# Substitutions in a nanobody against a RidA family protein

The starting design was a 122-residue nanobody modelled against the N-terminal stretch of a RidA family protein from Pseudomonadota. Residues are numbered sequentially along each chain, not by an antibody scheme.

Target: MARTALILGKPLEITVPFSLGVTSSGRLLHTAGITARDAEGEVVGEGDMRAQVAQCFANLADILEHAATSFDKVVKFTIFTTDIDRFNRDTRDIRFPYFSGRPAATLVEVRRLVDPRMLVEIEAIVCLD

Starting nanobody: DVQLVESGGGSVQAGGSLRLSCAASGRGFSIAMMAWFRQAPGKEREFVVAIKWSNGSTSYADSVKGRFTISVDNAKDTVYLQMNSLKPEDTAVYYCAALAVNLETGLAYTYWGLGTQVTVSS

Predicted structure:
Amino acid sequence: MARTALILGKPLEITVPFSLGVTSSGRLLHTAGITARDAEGEVVGEGDMRAQVAQCFANLADILEHAATSFDKVVKFTIFTTDIDRFNRDTRDIRFPYFSGRPAATLVEVRRLVDPRMLVEIEAIVCLD
Amino acid sequence: DVQLVESGGGSVQAGGSLRLSCAASGRGFSIAMMAWFRQAPGKEREFVVAIKWSNGSTSYADSVKGRFTISVDNAKDTVYLQMNSLKPEDTAVYYCAALAVNLETGLAYTYWGLGTQVTVSS
């Protein structure tokens, strides 16, 4: 198997959308940190966490499509946000569909991203094989 | 996919007992863990008990320790919940849940049953 979810048997694992760990082998795609920039590099959805999260995943989808893979092959998401309460509360419905592969995940709050208009940055590791 | 079918719900007087069962069916999956959750009207769903399939280790919510016992029949992919010394506050819809790994892909998924009603009258 190119990937295997680790399951420890903790009750937490039933209710969360992510795995506590994932083992993988084969070719890995490591994305850059993806922000809510359009094709010209302009930040879209200023002040709008939901719009920025949607744009981040749209930009990730472009990368995955180019690499002939899909979100169910993602083994790890790392998410940086400037407002963890808004992110966690307000974006579940738009972000959880992308967790279909039940990847490992890290979500942290940071003081700022490279452009102060950016509210969220997402990177992924994908198992291509 | 894994399908979960609960049975054994019903009405009893306080102090009584009920035994719930949850049968898992499906092909191409390995069950890693099964659990019972419950939800009373107007309240959030809460954890009751879980069992790890590989070694039988269990975890119980404090509110049910000593009164509820989970057990498994590995041959039938079935878990049972023996509920003794029932109290009116145990009244809820009881949901079976399973965490299962797809054997082809290594992906894990959580599956939920439709629930079975337990009513404990005083």
């Amino acid at each position: 198997m190119a990937r295997t979810a680790l399951i420890l048997g903790k009750p937490l694992e039933i209710t969360v959308p992510f795995s506590l760990g994932v083992t993988s082998s084969g070719r890995l795609l490591h994305t850059a940190g993806i922000t809510a920039r359009d094709a010209e590099g302009e930040v879209v959805g200023e002040g709008d966490m939901r719009a920025q999260v949607a744009q981040c995943f749209a930009n990730l989808a472009d990368i995955l499509e180019h690499a002939a893979t899909s979100f169910d092959k993602v083994v790890k998401f790392t998410i940086f946000t400037t407002d963890i309460d808004r992110f966690n509360r307000d974006t579940r419905d738009i972000r959880f569909p992308y967790f279909s592969g039940r990847p490992a995940a890290t979500l942290v709050e940071v003081r700022r991203l490279v452009d102060p208009r950016m509210l969220v940055e997402i990177e992924a590791i994908v198992c291509l094989d | 996919d894994v399908q979960l079918v609960e049975s054994g719900g019903g009405s009893v007087q306080a102090g009584g007992s009920l035994r719930l069962s949850c049968a898992a069916s499906g092909r191409g999956f390995s069950i890693a863990m099964m659990a019972w959750f419950r939800q009373a009207p107007g309240k959030e769903r809460e954890f009751v008990v879980a069992i790890k399939w590989s070694n039988g280790s269990t975890s119980y919510a404090d509110s049910v320790k000593g009164r509820f016992t989970i057990s498994v029949d590995n041959a039938k992919d079935t878990v049972y919940l023996q509920m003794n010394s029932l109290k009116p506050e145990d009244t809820a819809v009881y949901y079976c849940a399973a965490l299962a790994v797809n054997l082809e892909t290594g992906l894990a998924y959580t599956y939920w049953g439709l629930g079975t009603q337990v009513t404990v009258s005083s």

The binder's Met33, Ala35, Phe37, Thr110 and Trp112 gathered around Ile14 in a short target helix, with Phe47 against Pro11. Binder residues Ala32 and Leu99 met Ile7 in the preceding loop, while Leu107 reached the target's Arg3 and Gly101.

All structures and effects on binding described here came from computational prediction, not from experiments. Each variant was built on, and compared with, the best design so far, called the incumbent.

## Lysine 52 to leucine

Changing lysine 52 to leucine in CDR2 was predicted to diminish binding sharply. The lysine had packed against the target's Leu8 and Gly9 and hydrogen-bonded to the Leu8 backbone. Leucine's side chain cannot make that bond, which may explain why the variant had no reliable pose.

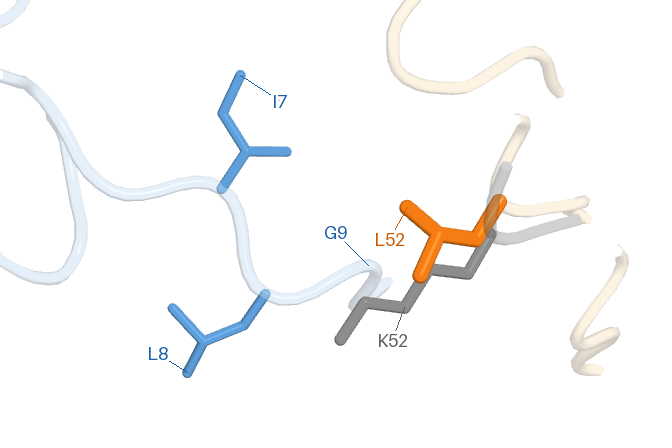
Lysine 52 (gray) to leucine (orange), beside the target's Ile7, Leu8 and Gly9 (blue). The close-ups each come from a single predicted structure, whose polar contacts are dashed; only those that persist from model to model count as bonds in the text.

## Threonine 110 to serine

In CDR3, threonine 110 to serine was predicted to be harmless but no improvement. Serine retained both the packing against target Ile14 and the hydrogen bond to its backbone, so threonine's methyl group seemed dispensable. The starting design remained the incumbent.

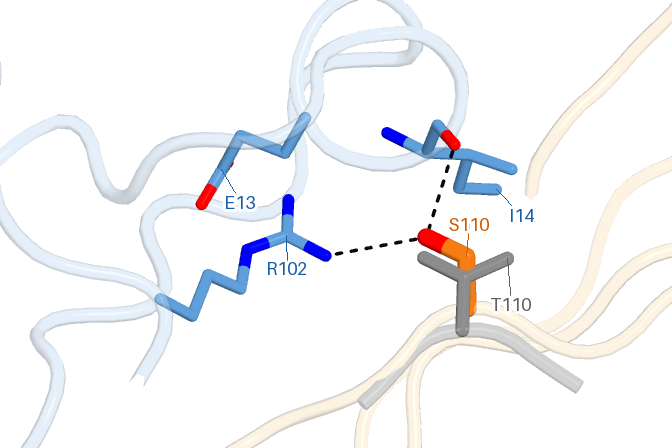
Threonine 110 to serine, with target Glu13, Ile14 and Arg102.

## Methionine 33 to leucine and leucine 107 to glutamine

Methionine 33 to leucine in CDR1, paired with leucine 107 to glutamine in CDR3, left predicted binding about the same and was not kept. Leu33 held on to the target's Gly9 and Ile14 but lost Lys10. Gln107 preserved the packing on target Arg3 and Gly101 and added a hydrogen bond to the Asp72 backbone, without net benefit.

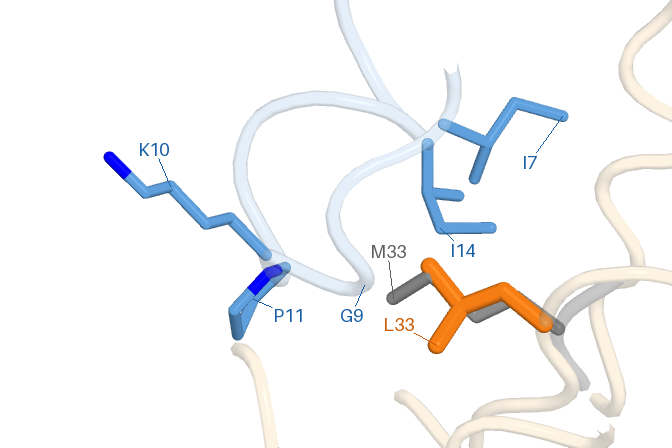
Methionine 33 to leucine, with target Ile7, Gly9, Lys10, Pro11 and Ile14.

## Methionine 33 to leucine

Alone, methionine 33 to leucine was predicted to be neutral, and the incumbent stood. Leucine again covered target Gly9 and Ile14 without Lys10. This suggested that either hydrophobic side chain would serve, and that the glutamine in the previous variant had also been roughly neutral.

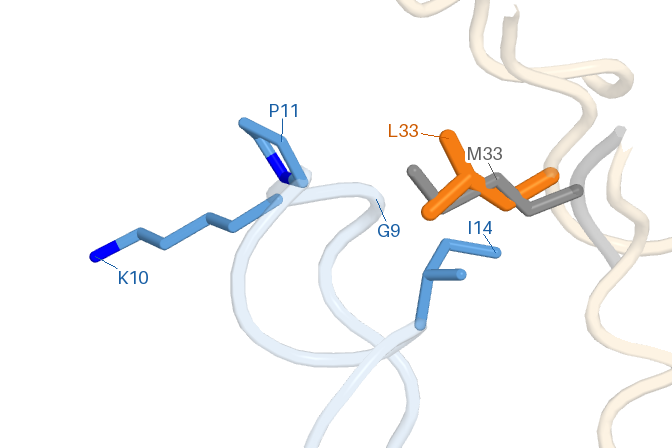
Methionine 33 to leucine, near target Gly9, Lys10, Pro11 and Ile14.

## Threonine 105 to tryptophan and alanine 108 to aspartate

Together, threonine 105 to tryptophan and alanine 108 to aspartate were predicted to be very harmful. Both original CDR3 residues had only grazed the target, Thr105 at Met1 and Arg3, and Ala108 at Ala5, Ile7 and Arg102. No convincing pose emerged. The bulky ring or a charge beside target Ile7 could have been responsible.

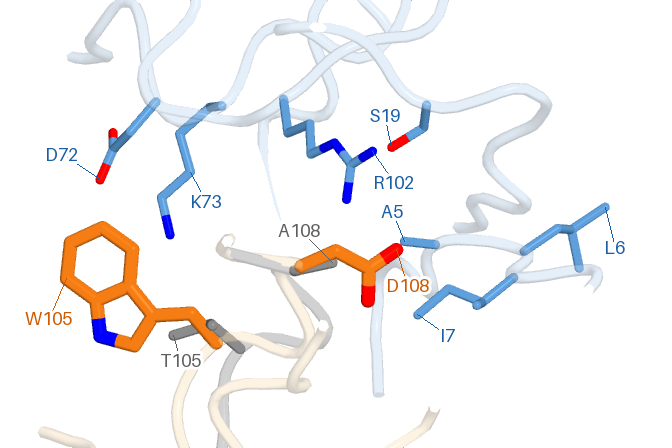
Alanine 108 to aspartate and threonine 105 to tryptophan, overlaid on the earlier design's pose near target Ala5, Ile7 and Arg102.

## Leucine 99 to isoleucine and leucine 107 to tryptophan

Predicted binding fell with leucine 99 to isoleucine plus leucine 107 to tryptophan. These CDR3 leucines had rested on the target's Ile7 and on its Arg3 and Gly101, respectively. Both replacements were hydrophobic, so shape or size may have mattered, but the pose was too uncertain to say which.

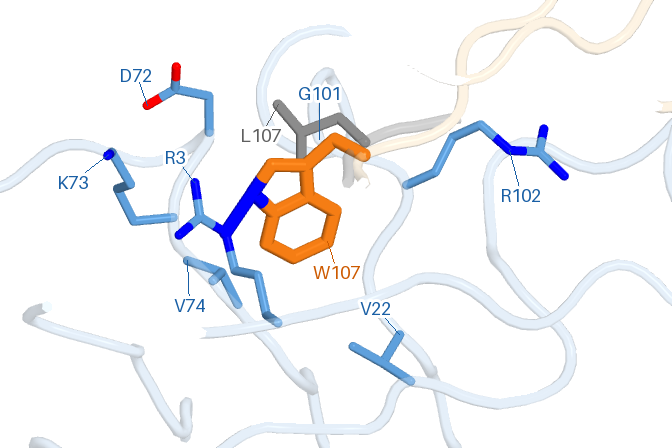
Leucine 107 to tryptophan, with target Arg3, Asp72, Gly101 and Arg102.

## Alanine 32 to phenylalanine and glycine 106 to isoleucine

Combining alanine 32 to phenylalanine with glycine 106 to isoleucine was predicted to diminish binding greatly. Ala32 in CDR1 had packed on target Ile7, and Gly106 in CDR3 had brushed Met1, Arg3 and Ala5. The variant could not be placed with confidence, perhaps because one or both larger side chains crowded the interface.

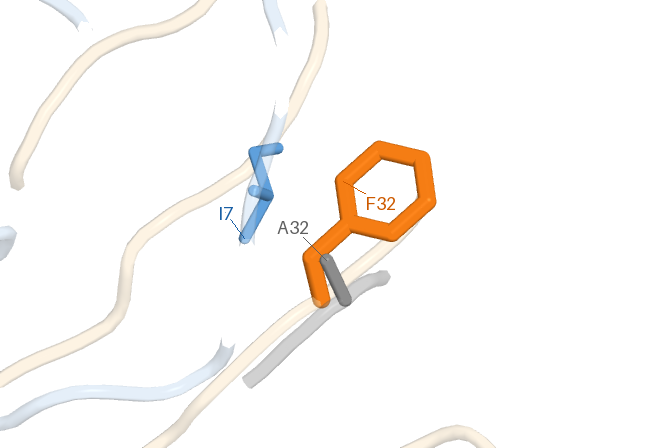
Alanine 32 to phenylalanine, beside target Ile7.

## Leucine 99 to asparagine

Leucine 99 to asparagine was predicted to be severely harmful. The leucine had made a nonpolar contact with target Ile7, and no dependable pose remained without it. A polar amide probably suited this hydrophobic surface poorly.

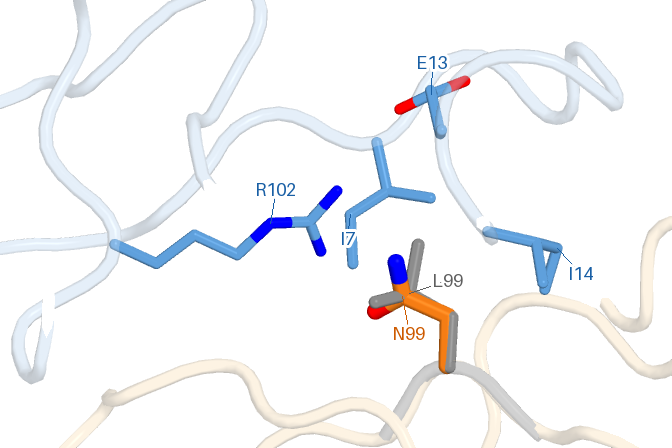
Leucine 99 to asparagine, overlaid on the earlier design's pose with target Ile7, Glu13, Ile14 and Arg102.

## Threonine 110 to glycine

Threonine 110 to glycine was predicted to boost binding, and this variant became the incumbent. The position gave up its hydrogen bond and packing with target Ile14. The binder's Ala35 and Phe37 also lost Ile14, and Leu99 left Ile7.

In exchange, the binder's Ala108 packed on target Ile7 and bonded to Arg102 through its backbone, while Tyr109 packed on Arg102. Removing the side chain, which serine had only trimmed, may have let CDR3 settle against the target's Arg102 loop.

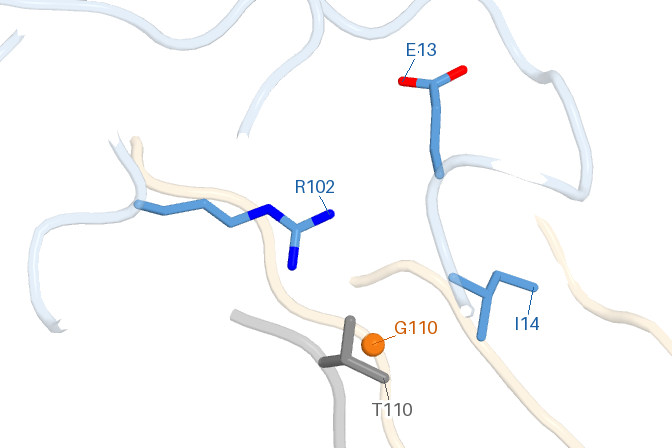
Threonine 110 to glycine, with target Glu13, Ile14 and Arg102.

## Alanine 108 to glutamine and tyrosine 111 to threonine

Alanine 108 to glutamine with tyrosine 111 to threonine was predicted to be harmful. Gln108 kept target Ile7 and hydrogen-bonded to the Ala5 backbone, but the bond to Arg102 disappeared. Thr111 lost tyrosine's faint contact with target Ile14, and binder Leu107 slipped off Gly101. Weaker engagement of the Arg102 loop was a plausible cause, though neither substitution was tried alone.

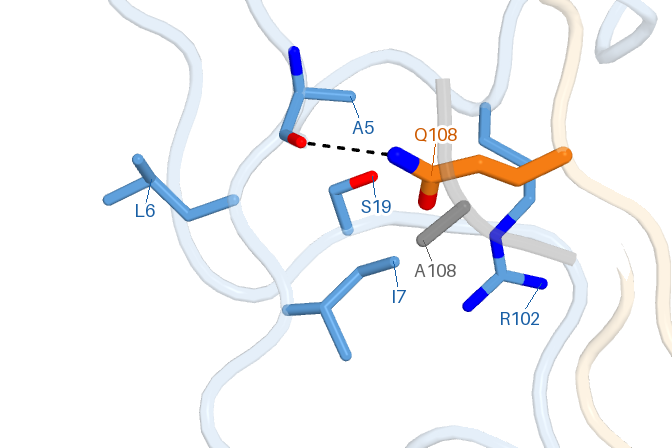
Alanine 108 to glutamine, with target Ala5, Ile7 and Arg102.

## Methionine 33 to tryptophan and tyrosine 109 to asparagine

A steep drop in predicted binding followed methionine 33 to tryptophan plus tyrosine 109 to asparagine. Met33 had lain against the target's Gly9, Lys10, Pro11 and Ile14, while Tyr109 had packed on Arg102 and hydrogen-bonded to the Ser100 backbone. No trustworthy pose was found. Tryptophan may have been too large, asparagine too short, or both.

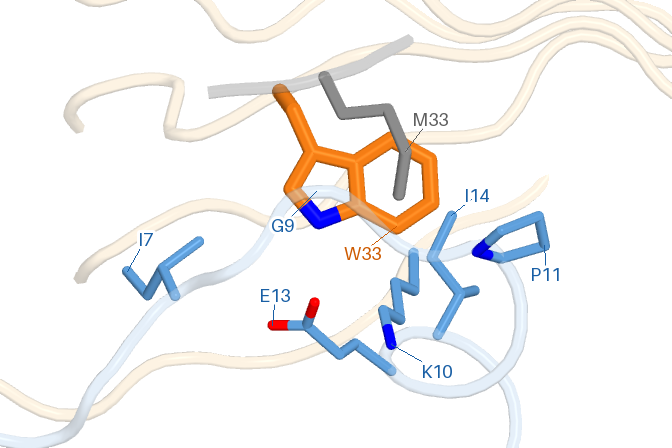
Methionine 33 to tryptophan, with target Gly9, Lys10, Pro11 and Ile14.

## Methionine 33 to leucine and serine 57 to threonine

Methionine 33 to leucine, now with serine 57 to threonine in CDR2, was predicted to be helpful, and both were carried forward. Leu33 packed on target Gly9, Pro11 and Ile14, dropping Lys10, while neither residue at 57 touched the target consistently. The contacts did not explain the gain. Leucine had been neutral only before Gly110 was introduced, so neither substitution could take sole credit.

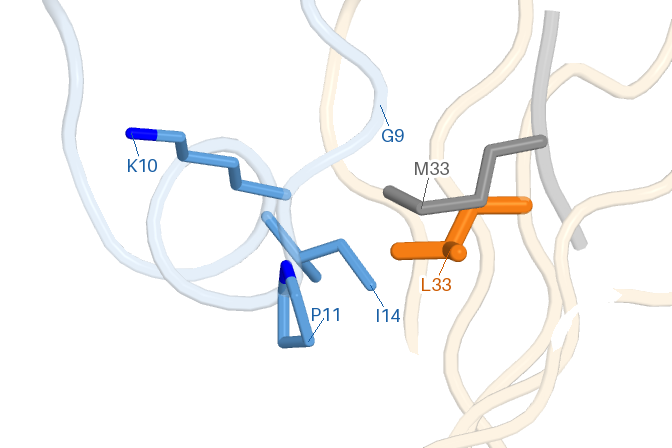
Methionine 33 to leucine, against target Gly9, Lys10, Pro11 and Ile14.

## Alanine 50 to valine and leucine 107 to valine

The pairing of alanine 50 to valine and leucine 107 to valine was predicted to diminish binding. Val50 in CDR2 merely skimmed target Gly9 and Pro11, adding little over alanine, and Val107 lost leucine's packing on Gly101. Around target Ile7, the binder's Ala32, Leu33 and Leu99 moved in as Ala108 withdrew. The shorter side chain at 107 may have contributed to the decline.

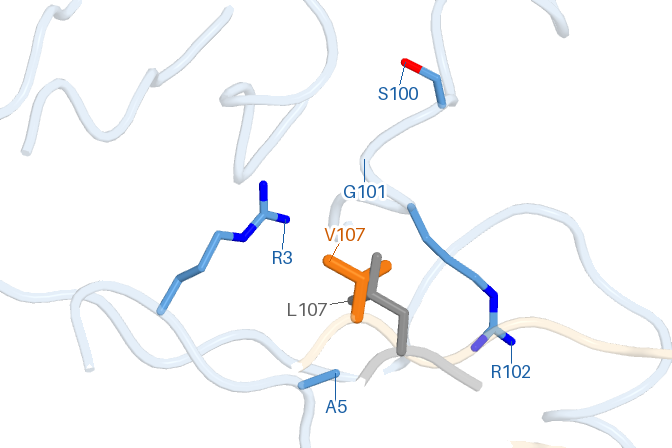
Leucine 107 to valine, with target Ser100, Gly101 and Arg102.

## Tyrosine 109 to leucine

Tyrosine 109 to leucine was predicted to be highly harmful. The hydrogen bond to the target's Ser100 backbone vanished, and packing on Arg102 dwindled to a glancing touch. The position apparently needed tyrosine's reach, hydroxyl or flat ring.

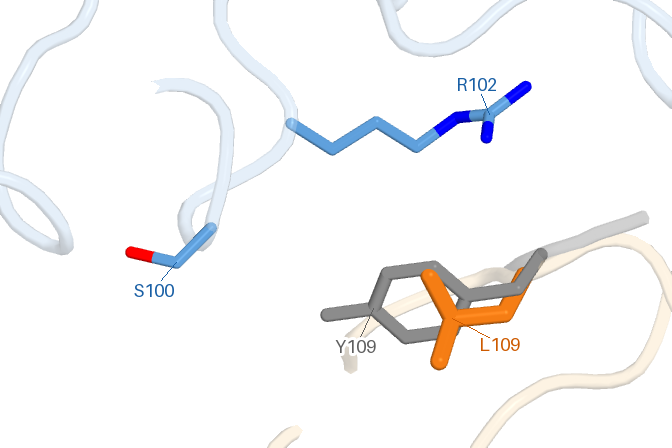
Tyrosine 109 to leucine, with target Ser100 and Arg102.

## Alanine 98 to glycine

At the base of CDR3, alanine 98 to glycine was predicted to diminish binding substantially. Both residues made only marginal contact with target Ile14, but binder Leu33 lost its packing on Pro11, and Tyr109 its packing on Arg102. Alanine may have helped hold the loop in shape.

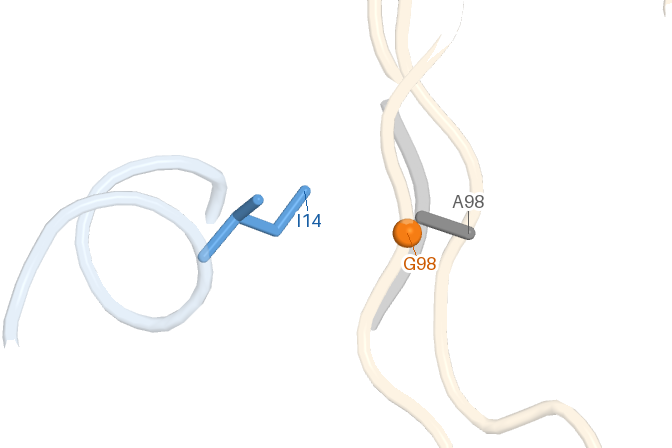
Alanine 98 to glycine, near target Ile14.

## Glycine 106 to lysine and alanine 108 to proline

Glycine 106 to lysine together with alanine 108 to proline was predicted to boost binding, giving a new incumbent. Lys106 packed on target Met1, whereas glycine had only brushed Ile7. Pro108 extended alanine's packing on Ile7 to Ala5 and Arg102 and kept the backbone bond to Arg102, although binder Tyr109 stopped packing there. Proline's compact ring may have filled the space and stiffened CDR3, but its share of the gain was not isolated.

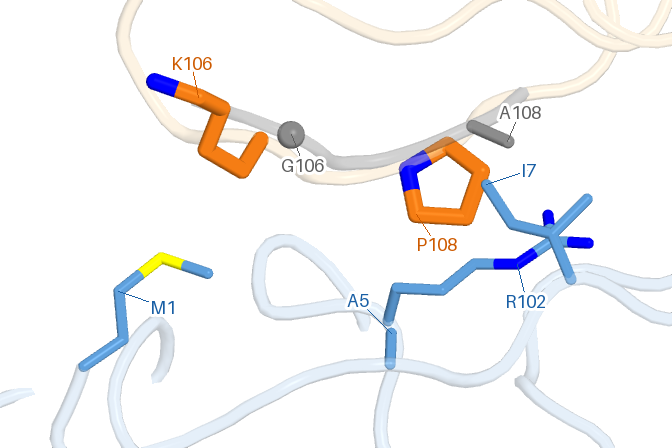
Alanine 108 to proline and glycine 106 to lysine, with target Met1, Ala5, Ile7 and Arg102.

## Leucine 107 to threonine

Leucine 107 to threonine was predicted to be harmful. Packing on target Gly101 gave way to light contact along Ser100 to Arg102, and binder Leu99 lost Ile14. Since the longer, polar glutamine had been tolerated earlier, threonine's short, branched shape was a likelier cause than its polarity.

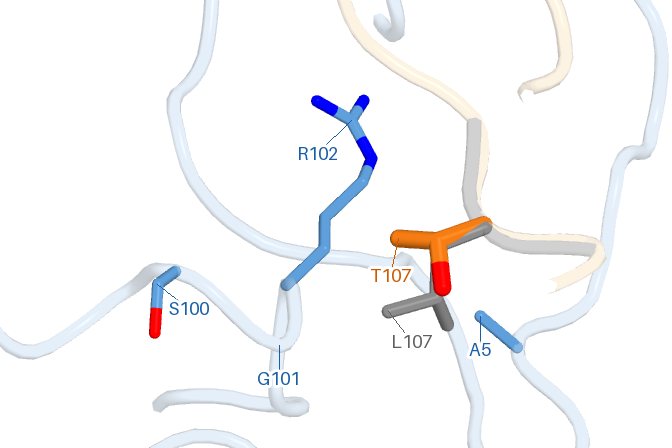
Leucine 107 to threonine, with target Ala5, Ser100, Gly101 and Arg102.

## The final design and what the target wanted

The best design carried methionine 33 to leucine, serine 57 to threonine, glycine 106 to lysine, alanine 108 to proline and threonine 110 to glycine. It was predicted to bind far better than the starting design, with a confidently modelled interface.

Final nanobody: DVQLVESGGGSVQAGGSLRLSCAASGRGFSIALMAWFRQAPGKEREFVVAIKWSNGTTSYADSVKGRFTISVDNAKDTVYLQMNSLKPEDTAVYYCAALAVNLETKLPYGYWGLGTQVTVSS

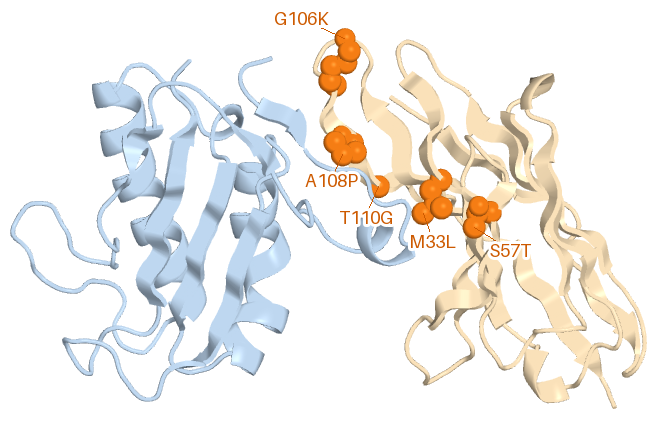
The whole final complex, with the target in pale blue, the binder in pale orange and the side chains that differ from the start as orange spheres.

The predictions favored hydrophobic cover for the target's Pro11 to Thr15 helix, supplied by the binder's Leu33, Phe37, Phe47, Ala97, Leu99 and Trp112. They also favored lysine over leucine at binder position 52, although in the final model it packed on target Gly9 without its original hydrogen bond.

Along the target's Ser100 to Arg102 loop, they favored a side chain long enough to reach Gly101 at binder position 107, tyrosine at 109 to bond with Ser100, and glycine at 110. A compact residue at 108 covered Ile7 while its backbone bonded to Arg102, with proline doing best alongside Lys106.

The predictions argued against glycine at binder position 98, asparagine at 99, short branched residues at 107 and leucine at 109. Every variant that introduced a large aromatic residue also fared worse, though each carried a second substitution.